# Designing an antibody Fv against a bacterial type III restriction enzyme

Target, a bacterial type III restriction enzyme or possibly one domain of it (residues unprefixed): MDGFEQRVIALIANLDNVKFWHRNLERGKGFYINGFINHYPDFIVVLNTGHILLIETKGDHLDGSDSEKKILLGQTWANKAGDKYRYYMVFDQKHVDNAYTLPDLLNQIKQFSV

Starting Fv (heavy chain H:, light chain L:, each numbered sequentially): VH: EVQLVESGGGLVQPGGSLRLSCAASGFTFSDRFMSWVRQAPGKGLEWVSVIDSDGDSYYADSVKGRFTISRHNSKNTLYLQMNSLRAEDTAVYYCARGVLSFSVWGQGTTVTVSS VL: DIVMTQSPSFLSASVGDRVTITCRASQGIYNKLAWYQQKPGKAPKLLIYAANTLQSGVPSRFSGSGSGTEFTLTISSLQPEDFATYYCQQNYDFPALTFGQGTKLEIK

Predicted complex (target, then binder):
């Protein structure tokens, strides 16, 4: 687990409204989103409200052609899965279309309430 | 500087064809979804079509079967081939970067379909 | 398709006023809503995405709120350069993206 991934989950796990989290395993027993690609988000986060967040982390220098495809696939999956599901792609400081910076993501998660 | 510049608009008769181009600069064009969005005179915005980085495309129902979006990644150019044009296709056509929201827009090219 | 309905269609306000524009979706769209500003003769400019996230470079006097079916765009202290038409747009129902009909804001 790299330093950014560790920082993301450390900050998320310390939020008051997080019930638990789990690192997602690649292929085999991990959760994946099947579409025009197979996508394994890095973390699964469950909130006290019952919301389930799929979190994909990206280093700021790793914004390539697959980011938009993953966002579209993840958002489409979450929309069809139901009201409790959310998909987020997070970058450290870089503003990427339809993704979040880490501070913005933390603010989004804090806004979930019963 | 990120720029999108549309060209190829003009006056055309109903049933005619027209091809729009959009020249992109200042970003890695081959990595991005690209869209066409149009605006009829005095009206609001209407999404038309999008093409992904691999060339897979999606269309609004109003243009399906008549319009074809395409791209040439080595030329940084997006295209819209418009066939079987109708009066209701009259609009300013914008090239836009993105798929879900549109962070960069060109200045538009005007298409007029009339007798 | 998801119908986006804006109100009011037309708004006139003075410099310094707090202005609120409303957008309603015909079904729940979570926070999958963007706001655009379009000045006469110009292309639209993205202001807000995900209902409340400010696009880079957009002044902090703009803010968005809402979820589900009701959304608002607020300008906390209206400036002369804010004269424009404002559009909301849903991106919940890909590929059938739809825009509101627009709200024209005039500055007195």
């Amino acid at each position: 687990m790299d330093g950014f991934e560790q920082r993301v989950i450390a900050l998320i796990a310390n939020l008051d409204n997080v019930k638990f989290w789990h690192r997602n395993l690649e292929r085999g027993k991990g959760f994946y989103i099947n579409g025009f690609i197979n996508h394994y988000p890095d973390f699964i986060v469950v909130l006290n409200t019952g919301h389930i967040l799929l979190i994909e982390t990206k280093g700021d220098h790793l914004d390539g052609s697959d980011s938009e495809k993953k966002i579209l696939l993840g958002q489409t999956w979450a929309n069809k899965a139901g009201d409790k599901y959310r998909y987020y792609m997070v970058f450290d400081q870089k503003h990427v279309d339809n993704a979040y910076t880490l501070p913005d993501l933390l603010n989004q998660i804090k806004q979930f309430s019963v | 500087e990120v720029q999108l510049v549309e060209s190829g608009g003009g006056l055309v008769q109903p049933g005619g064809s027209l091809r729009l181009s959009c020249a992109a600069s200042g970003f890695t064009f081959s990595d991005r979804f690209m869209s066409w969005v149009r605006q009829a005179p005095g009206k609001g915005l209407e999404w038309v079509s999008v093409i992904d980085s691999d060339g897979d495309s999606y269309y609004a129902d109003s243009v399906k079967g008549r319009f074809t979006i395409s791209r040439h990644n080595s030329k940084n150019t997006l295209y819209l081939q418009m066939n079987s044009l109708r009066a209701e296709d009259t609009a300013v056509y914008y090239c836009a970067r993105g798929v879900l929201s549109f962070s960069v827009w060109g200045q538009g090219t005007t298409v007029t379909v009339s007798s | 398709d998801i119908v986006m309905t804006q109100s009011p269609s037309f708004l006139s306000a003075s410099v310094g006023d707090r202005v609120t524009i409303t957008c309603r979706a015909s079904q729940g769209i979570y926070n999958k809503l963007a706001w655009y500003q379009q000045k006469p003769g110009k292309a639209p400019k993205l202001l807000i995405y995900a209902a409340n996230t400010l696009q880079s470079g957009v002044p902090s006097r703009f803010s968005g709120s809402g979820s589900g079916t009701e959304f608002t765009l607020t300008i906390s202290s209206l400036q002369p350069e804010d004269f424009a038409t404002y559009y909301c747009q849903q991106n919940y129902d890909f590929p059938a993206l739809t825009f509101g009909q627009g709200t024209k804001l005039e500055i007195k």

All structures and binding effects here are computed estimates, and none has been tested by experiment.

1. The first design is H:R32S + H:R97Q. H:Arg32, in CDR-H1, forms salt bridges with the target's Glu68 and Asp97, while H:Arg97, in CDR-H3, only grazes Asp97. Relative to the starting lead, the pair is predicted to make a far poorer binder, with no reliable pose. Removing two positive charges beside acidic residues may be too costly, but their effects cannot be separated.

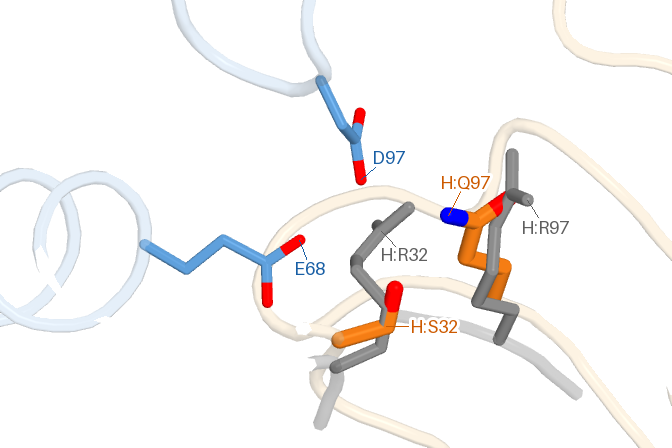
H:R32S + H:R97Q near Glu68 and Asp97, with old side chains gray, new ones orange and target residues blue. Dashes in these pictures mark polar contacts in a single prediction; the text goes by what most predictions agree on, which may be fewer bonds.

2. Next comes H:F33Y + H:L100D + H:S103Q. H:Phe33, in CDR-H1, rests against helical Glu68, Lys69 and Leu72. In CDR-H3, H:Leu100 contacts Leu72, Gln75 and Asn98, and H:Ser103 hydrogen-bonds to Asp97. After these swaps we expect a large loss in affinity, and the pose is uncertain. A carboxylate against Leu72 would be expensive to desolvate, which is one possible cause.

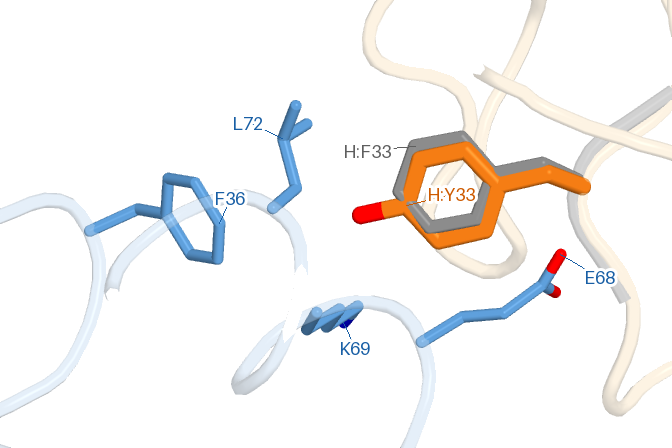
H:F33Y, overlaid on the earlier pose, with Phe36, Glu68, Lys69 and Leu72.

3. Consider H:D54W + L:S56L + L:Y92L. H:Asp54, in CDR-H2, pairs with Lys69. L:Ser56, in CDR-L2, brushes His95, and L:Tyr92, in CDR-L3, lies against Asn79 and hydrogen-bonds with it. In the prediction this design badly underperforms the current lead and has no dependable placement. Losing both a salt bridge and an aromatic contact could explain that.

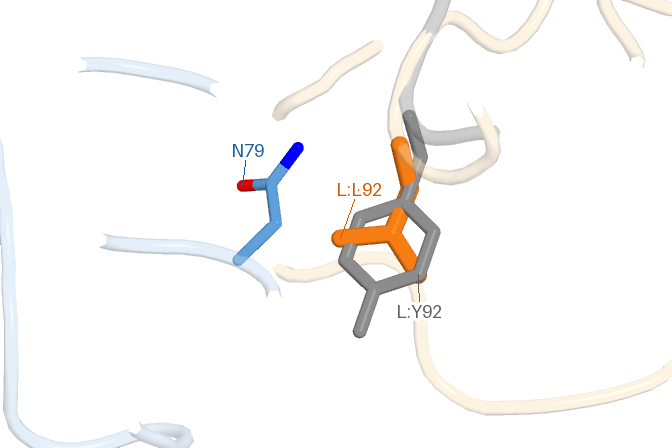
L:Y92L beside Asn79.

4. In H:R97E + L:Y30W, the arginine grazing Asp97 changes along with L:Tyr30 of CDR-L1, which hydrogen-bonds to the Gly82–Asp83 loop. Relative to the current lead, the result is a much weaker predicted binder, without a trustworthy pose. Glutamate may repel Asp97, and tryptophan lacks the tyrosine hydroxyl, so either could be responsible.

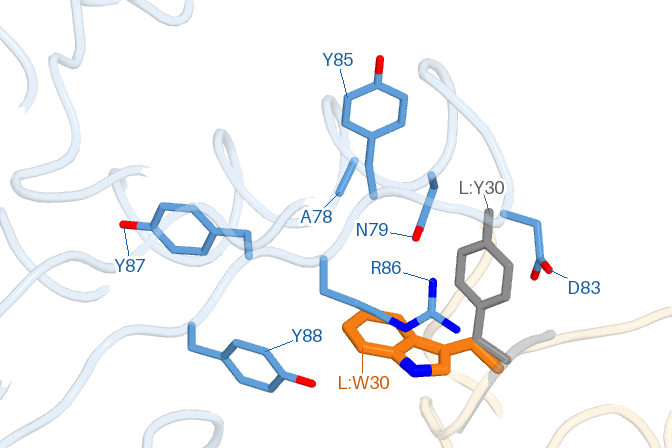
L:Y30W with Ala78, Asn79, Asp83 and Tyr85 through Tyr88.

5. H:F33E + H:S103K + L:Y49M alters the ring against Leu72, the serine bonded to Asp97, and framework L:Tyr49, which hydrogen-bonds to the Ala99 backbone. After these swaps, computed affinity falls far below the current lead's, and no clear pose emerges. Plausibly, an acid suits neither hydrophobic Leu72 nor negative Glu68, though the other swaps may also matter.

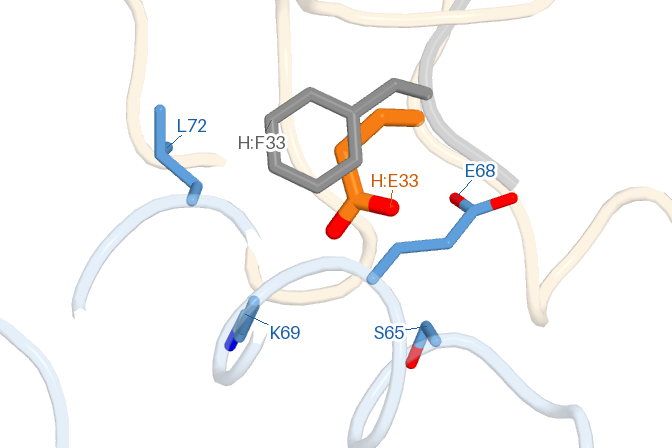
H:F33E with Ser65, Glu68, Lys69 and Leu72.

6. H:F33W + L:N52A changes the same ring together with L:Asn52 of CDR-L2, which hydrogen-bonds to helical Gln108 and Gln111. The design is predicted to underperform the current lead by a wide margin and cannot be placed with confidence. The site around H:Phe33 may demand a close fit, although no design changes that residue alone.

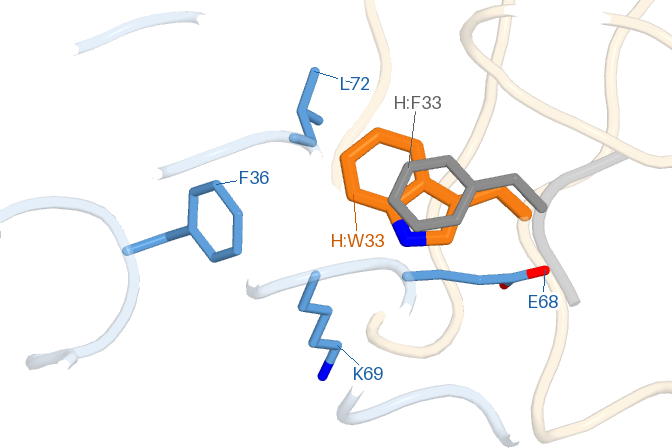
H:F33W with Phe36, Glu68, Lys69 and Leu72.

7. H:R32Y + H:D54A + L:N52S replaces the salt-bridge partner of Glu68 and Asp97, the partner of Lys69, and the asparagine bonded to Gln108 and Gln111. Relative to the current lead, this makes a far poorer binder in the model, with an unresolved pose. Giving up several charge pairs at once is a possible reason.

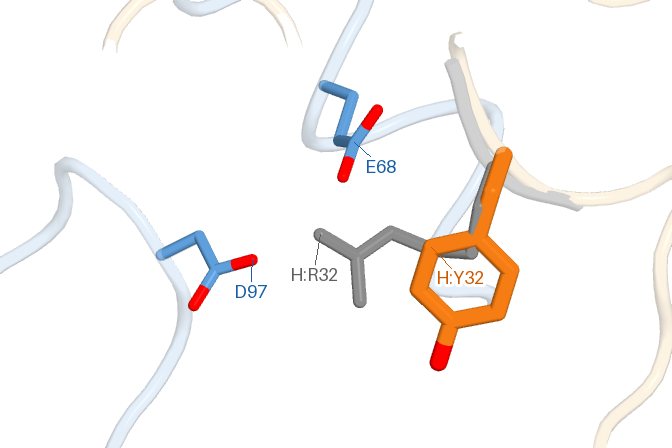
H:R32Y near Glu68 and Asp97.

8. H:D52W changes a CDR-H2 aspartate that scarcely reaches Lys69. After the swap, predicted affinity is about level with the current lead, which stays. The tryptophan lies against Glu68 and Lys69, and the salt bridge to Lys69 passes from H:Asp54 to H:Asp56. This suggests that a neighboring acid can serve the lysine, and that the rearrangement offsets any benefit from the ring.

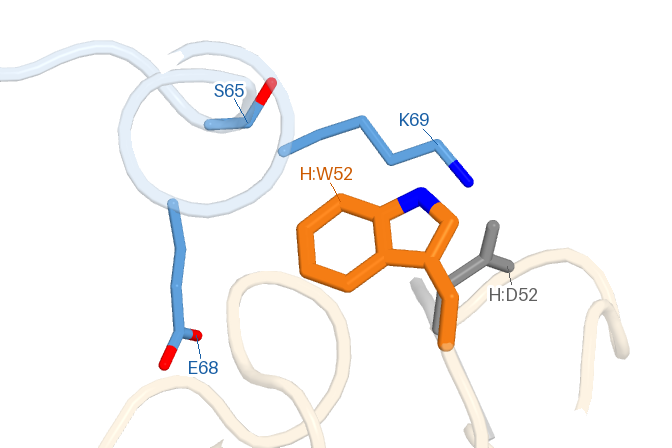
H:D52W with Ser65, Glu68 and Lys69.

9. In H:S101T + L:K32N, the CDR-H3 serine starts out hydrogen-bonded to Asn98, and the CDR-L1 lysine leans on Gln75. The design outperforms the current lead in predicted binding, and both swaps are carried forward. H:Thr101 keeps the Asn98 bond, while L:Asn32 hydrogen-bonds to Gln75 and Asn79. An amide can both donate and accept, which probably suits these amide partners, but neither swap is tested alone.

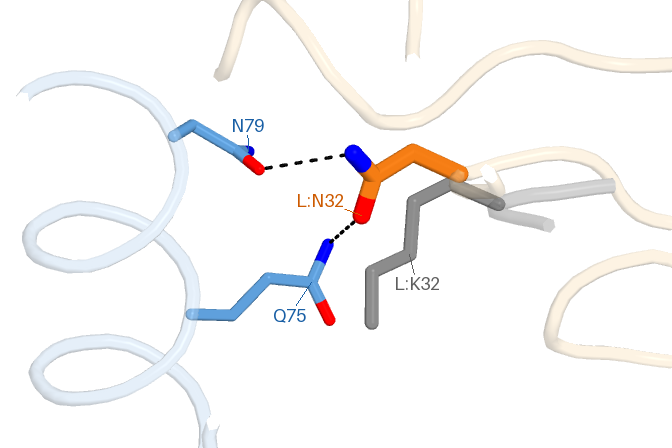
L:K32N with Gln75 and Asn79.

10. H:F33H + H:V99K + L:Y49H changes the ring against Leu72, a CDR-H3 valine now touching Glu68, and the tyrosine lying along Asn98, Ala99 and Tyr100. Relative to the current lead, the swaps are expected to make a much poorer binder, and no credible pose appears. All three introduce more polar side chains, which may weaken close packing.

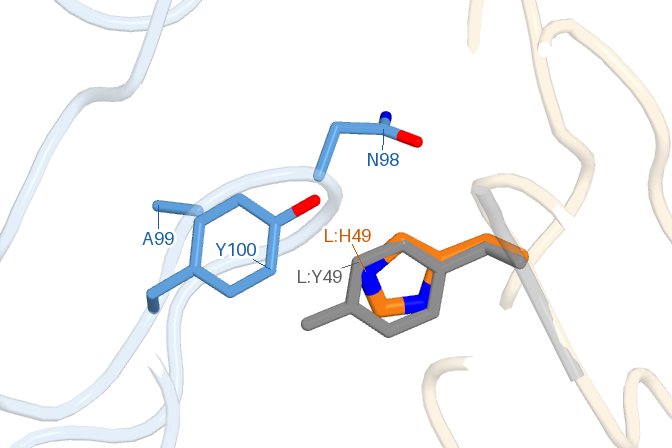
L:Y49H, overlaid on the earlier pose, with Asn98, Ala99 and Tyr100.

11. L:Y30K replaces the tyrosine that now contacts Asn79, Gly82 and Asp83 and bonds to the Asp83 backbone. After this swap we expect a gain in affinity, and the design becomes the current lead. The lysine hydrogen-bonds to Asn79 and to the backbone of Ala78, Gly82 and Tyr85. Its flexible chain probably delivers an ammonium group to carbonyls clustered near the helix end, outweighing the nearby positive charge of Arg86.

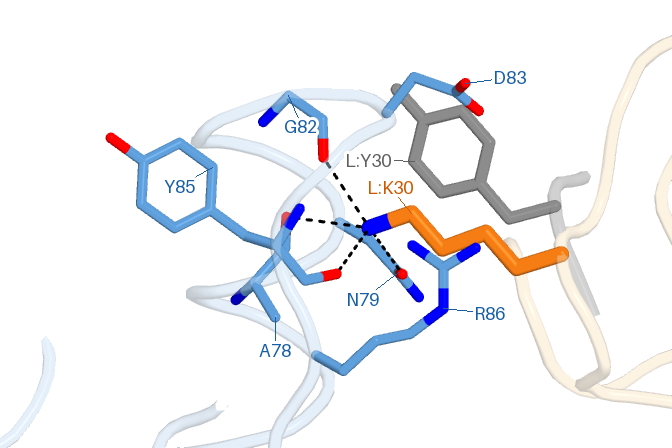
L:Y30K with Ala78, Asn79, Gly82, Asp83, Tyr85 and Arg86.

12. L:Y92D replaces the tyrosine that rests on Asn79 and bonds to it through its own backbone. The design is predicted to underperform the current lead and is set aside. Aspartate keeps the backbone bond but loses the packing. The ring itself therefore seems useful, consistent with design 3, which had leucine here.

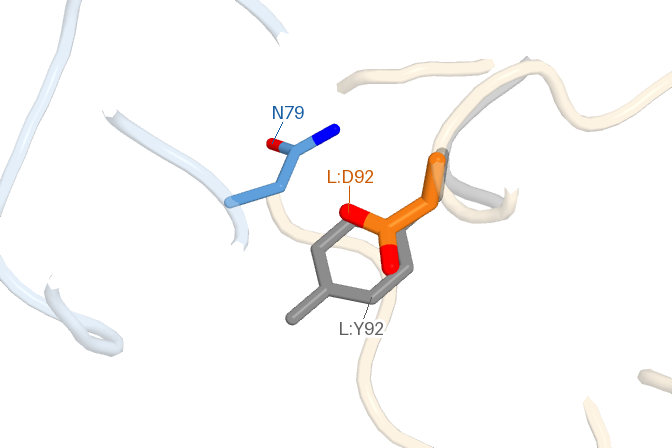
L:Y92D beside Asn79.

13. L:N31R changes a CDR-L1 asparagine that hydrogen-bonds to Gln108. Relative to the current lead, it makes a roughly equivalent binder in the model and is not adopted. Arginine keeps that bond, reaches the backbone of Gln108 and Gln111, and lies against Gln111 and Phe112. The richer contacts do not explain the tie, though immobilizing a long side chain may offset them.

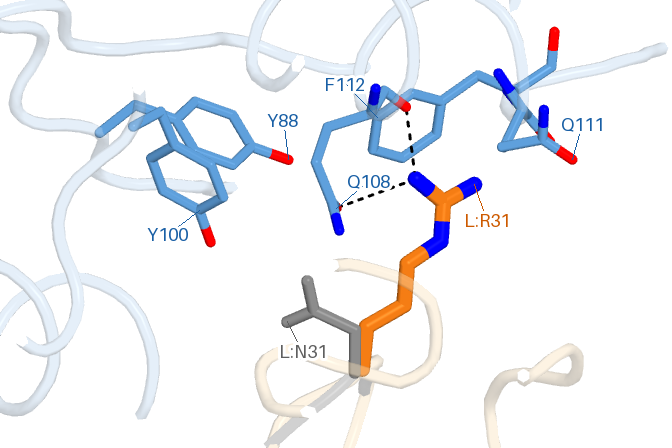
L:N31R with Tyr88, Tyr100, Gln108, Gln111 and Phe112.

14. L:Q55R changes a CDR-L2 glutamine at the very edge of Asp97. After the swap, computed affinity is about unchanged, so the current lead stands. The arginine makes no lasting target contact. Apparently an opposite charge nearby adds little unless the geometry lets a pair form.

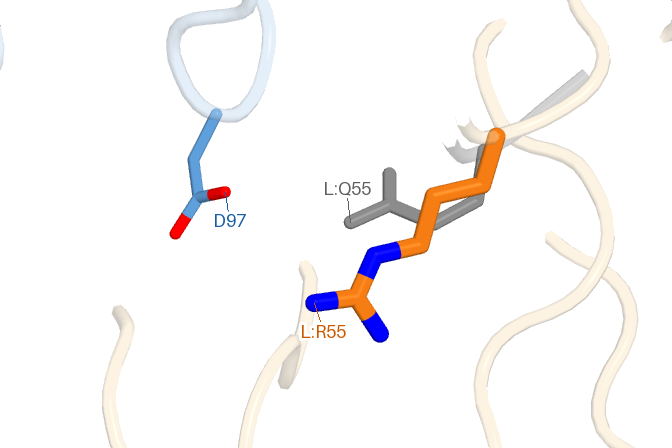
L:Q55R near Asp97.

15. H:D54K + H:S103Y + L:K30L replaces the partners of Lys69 and Asp97 and the lysine bonded to the backbone around Gly82. This design is predicted to fall far short of the current lead, with no settled pose. Each swap is suspect: lysine may repel Lys69, tyrosine may crowd Asp97, and leucine's side chain cannot hydrogen-bond.

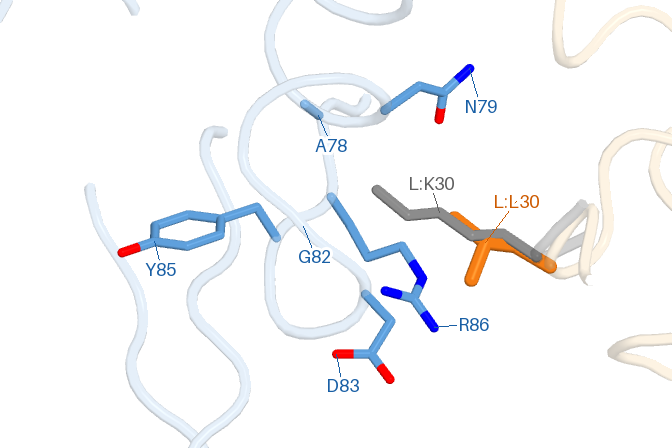
L:K30L with Ala78, Asn79, Gly82, Asp83, Tyr85 and Arg86.

16. H:D31N + H:D54Y + L:S56D changes a CDR-H1 aspartate touching Ser65, the acid paired with Lys69, and the serine now resting on His95. Relative to the current lead, the swaps make a far weaker predicted binder whose placement is unreliable. Every replacement of H:Asp54 has accompanied such a loss, which implicates it without isolating it.

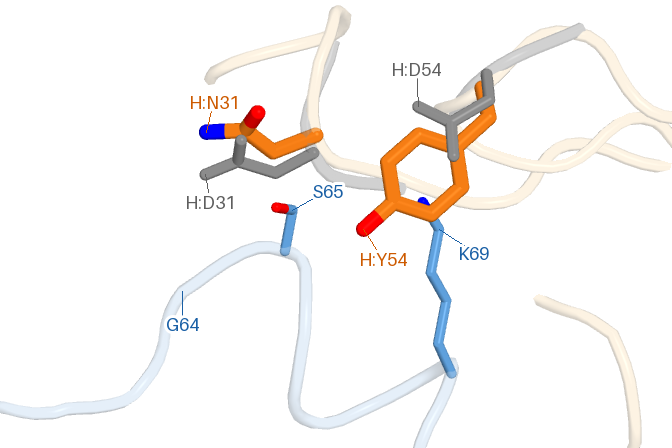
H:D54Y + H:D31N, overlaid on the earlier pose, with Gly64, Ser65 and Lys69.

17. H:D31L + H:R32H + L:A50N changes the Ser65 contact, the arginine bridging Glu68 and Asp97, and a CDR-L2 alanine that touches Tyr100 and bonds to Gln108 through its backbone. After these swaps we expect near parity, and the current lead remains. H:Leu31 and L:Asn50 still touch Ser65 and Tyr100, respectively, but H:His32 hardly reaches Glu68. The arginine's salt bridges thus seem dispensable here, so their loss alone may not explain designs 1 and 7.

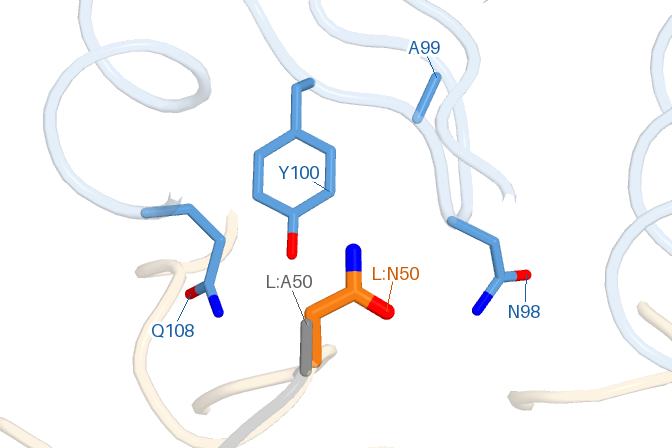
L:A50N with Asn98, Ala99, Tyr100 and Gln108.

18. H:D56E + L:N31R + L:N52I changes a CDR-H2 aspartate with no persistent target contact and two asparagines that hydrogen-bond to Gln108. The design outperforms the current lead in predicted binding, and all three swaps are kept. H:Glu56 makes no stable contact, L:Arg31 repeats its interactions from design 13, and L:Ile52 sits against Gln108 and Gln111. Since the arginine alone gave parity, isoleucine covering the glutamines' methylene groups may help, alone or with the arginine, but H:Glu56 cannot be excluded.

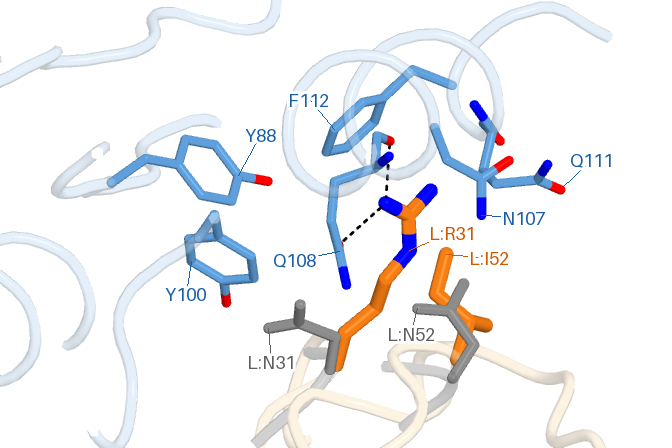
L:N31R + L:N52I with Tyr88, Tyr100, Asn107, Gln108, Gln111 and Phe112.

Design 18 is the best overall. It carries H:D56E + H:S101T + L:Y30K + L:N31R + L:K32N + L:N52I, has a confidently modeled interface, and is predicted to bind far better than the starting Fv.

Final Fv: VH: EVQLVESGGGLVQPGGSLRLSCAASGFTFSDRFMSWVRQAPGKGLEWVSVIDSDGESYYADSVKGRFTISRHNSKNTLYLQMNSLRAEDTAVYYCARGVLTFSVWGQGTTVTVSS VL: DIVMTQSPSFLSASVGDRVTITCRASQGIKRNLAWYQQKPGKAPKLLIYAAITLQSGVPSRFSGSGSGTEFTLTISSLQPEDFATYYCQQNYDFPALTFGQGTKLEIK

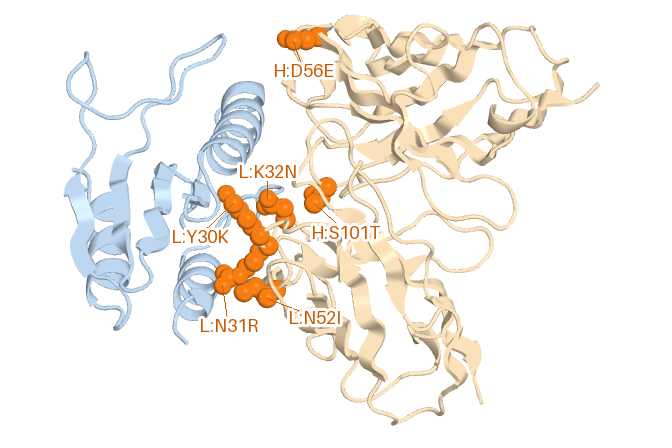
The final complex, with the target pale blue, the binder pale orange and side chains that differ from the start as orange spheres.

What does this target want from a binder? Along the helix bearing Glu68, Lys69 and Leu72, the predictions favor keeping hydrophobic H:Phe33, H:Leu100 and L:Phe94 against the leucine, with an acid such as H:Asp54 facing the lysine. Toward that helix's end, they favor lysine at L:30 for the backbone carbonyls, which is the only gain traced to a single swap. They also favor an amide at L:32 and tyrosine at L:92 for Asn79.

At the loop from Asp97 to Tyr100, the favored design presents small hydroxyl side chains at H:101 and H:103 and the ring of L:Tyr49. At Gln108, Gln111 and Phe112, it combines arginine at L:31 with isoleucine at L:52.

The predictions argue against an acid at L:92. They also discourage replacing H:Phe33, H:Asp54, H:Arg97, H:Ser103 or L:Tyr49, although those warnings rest entirely on combined swaps. Extra bulk at H:52 or positive charge at L:55 brings no predicted benefit, so neither added contacts nor a nearby opposite charge should be assumed to improve a design.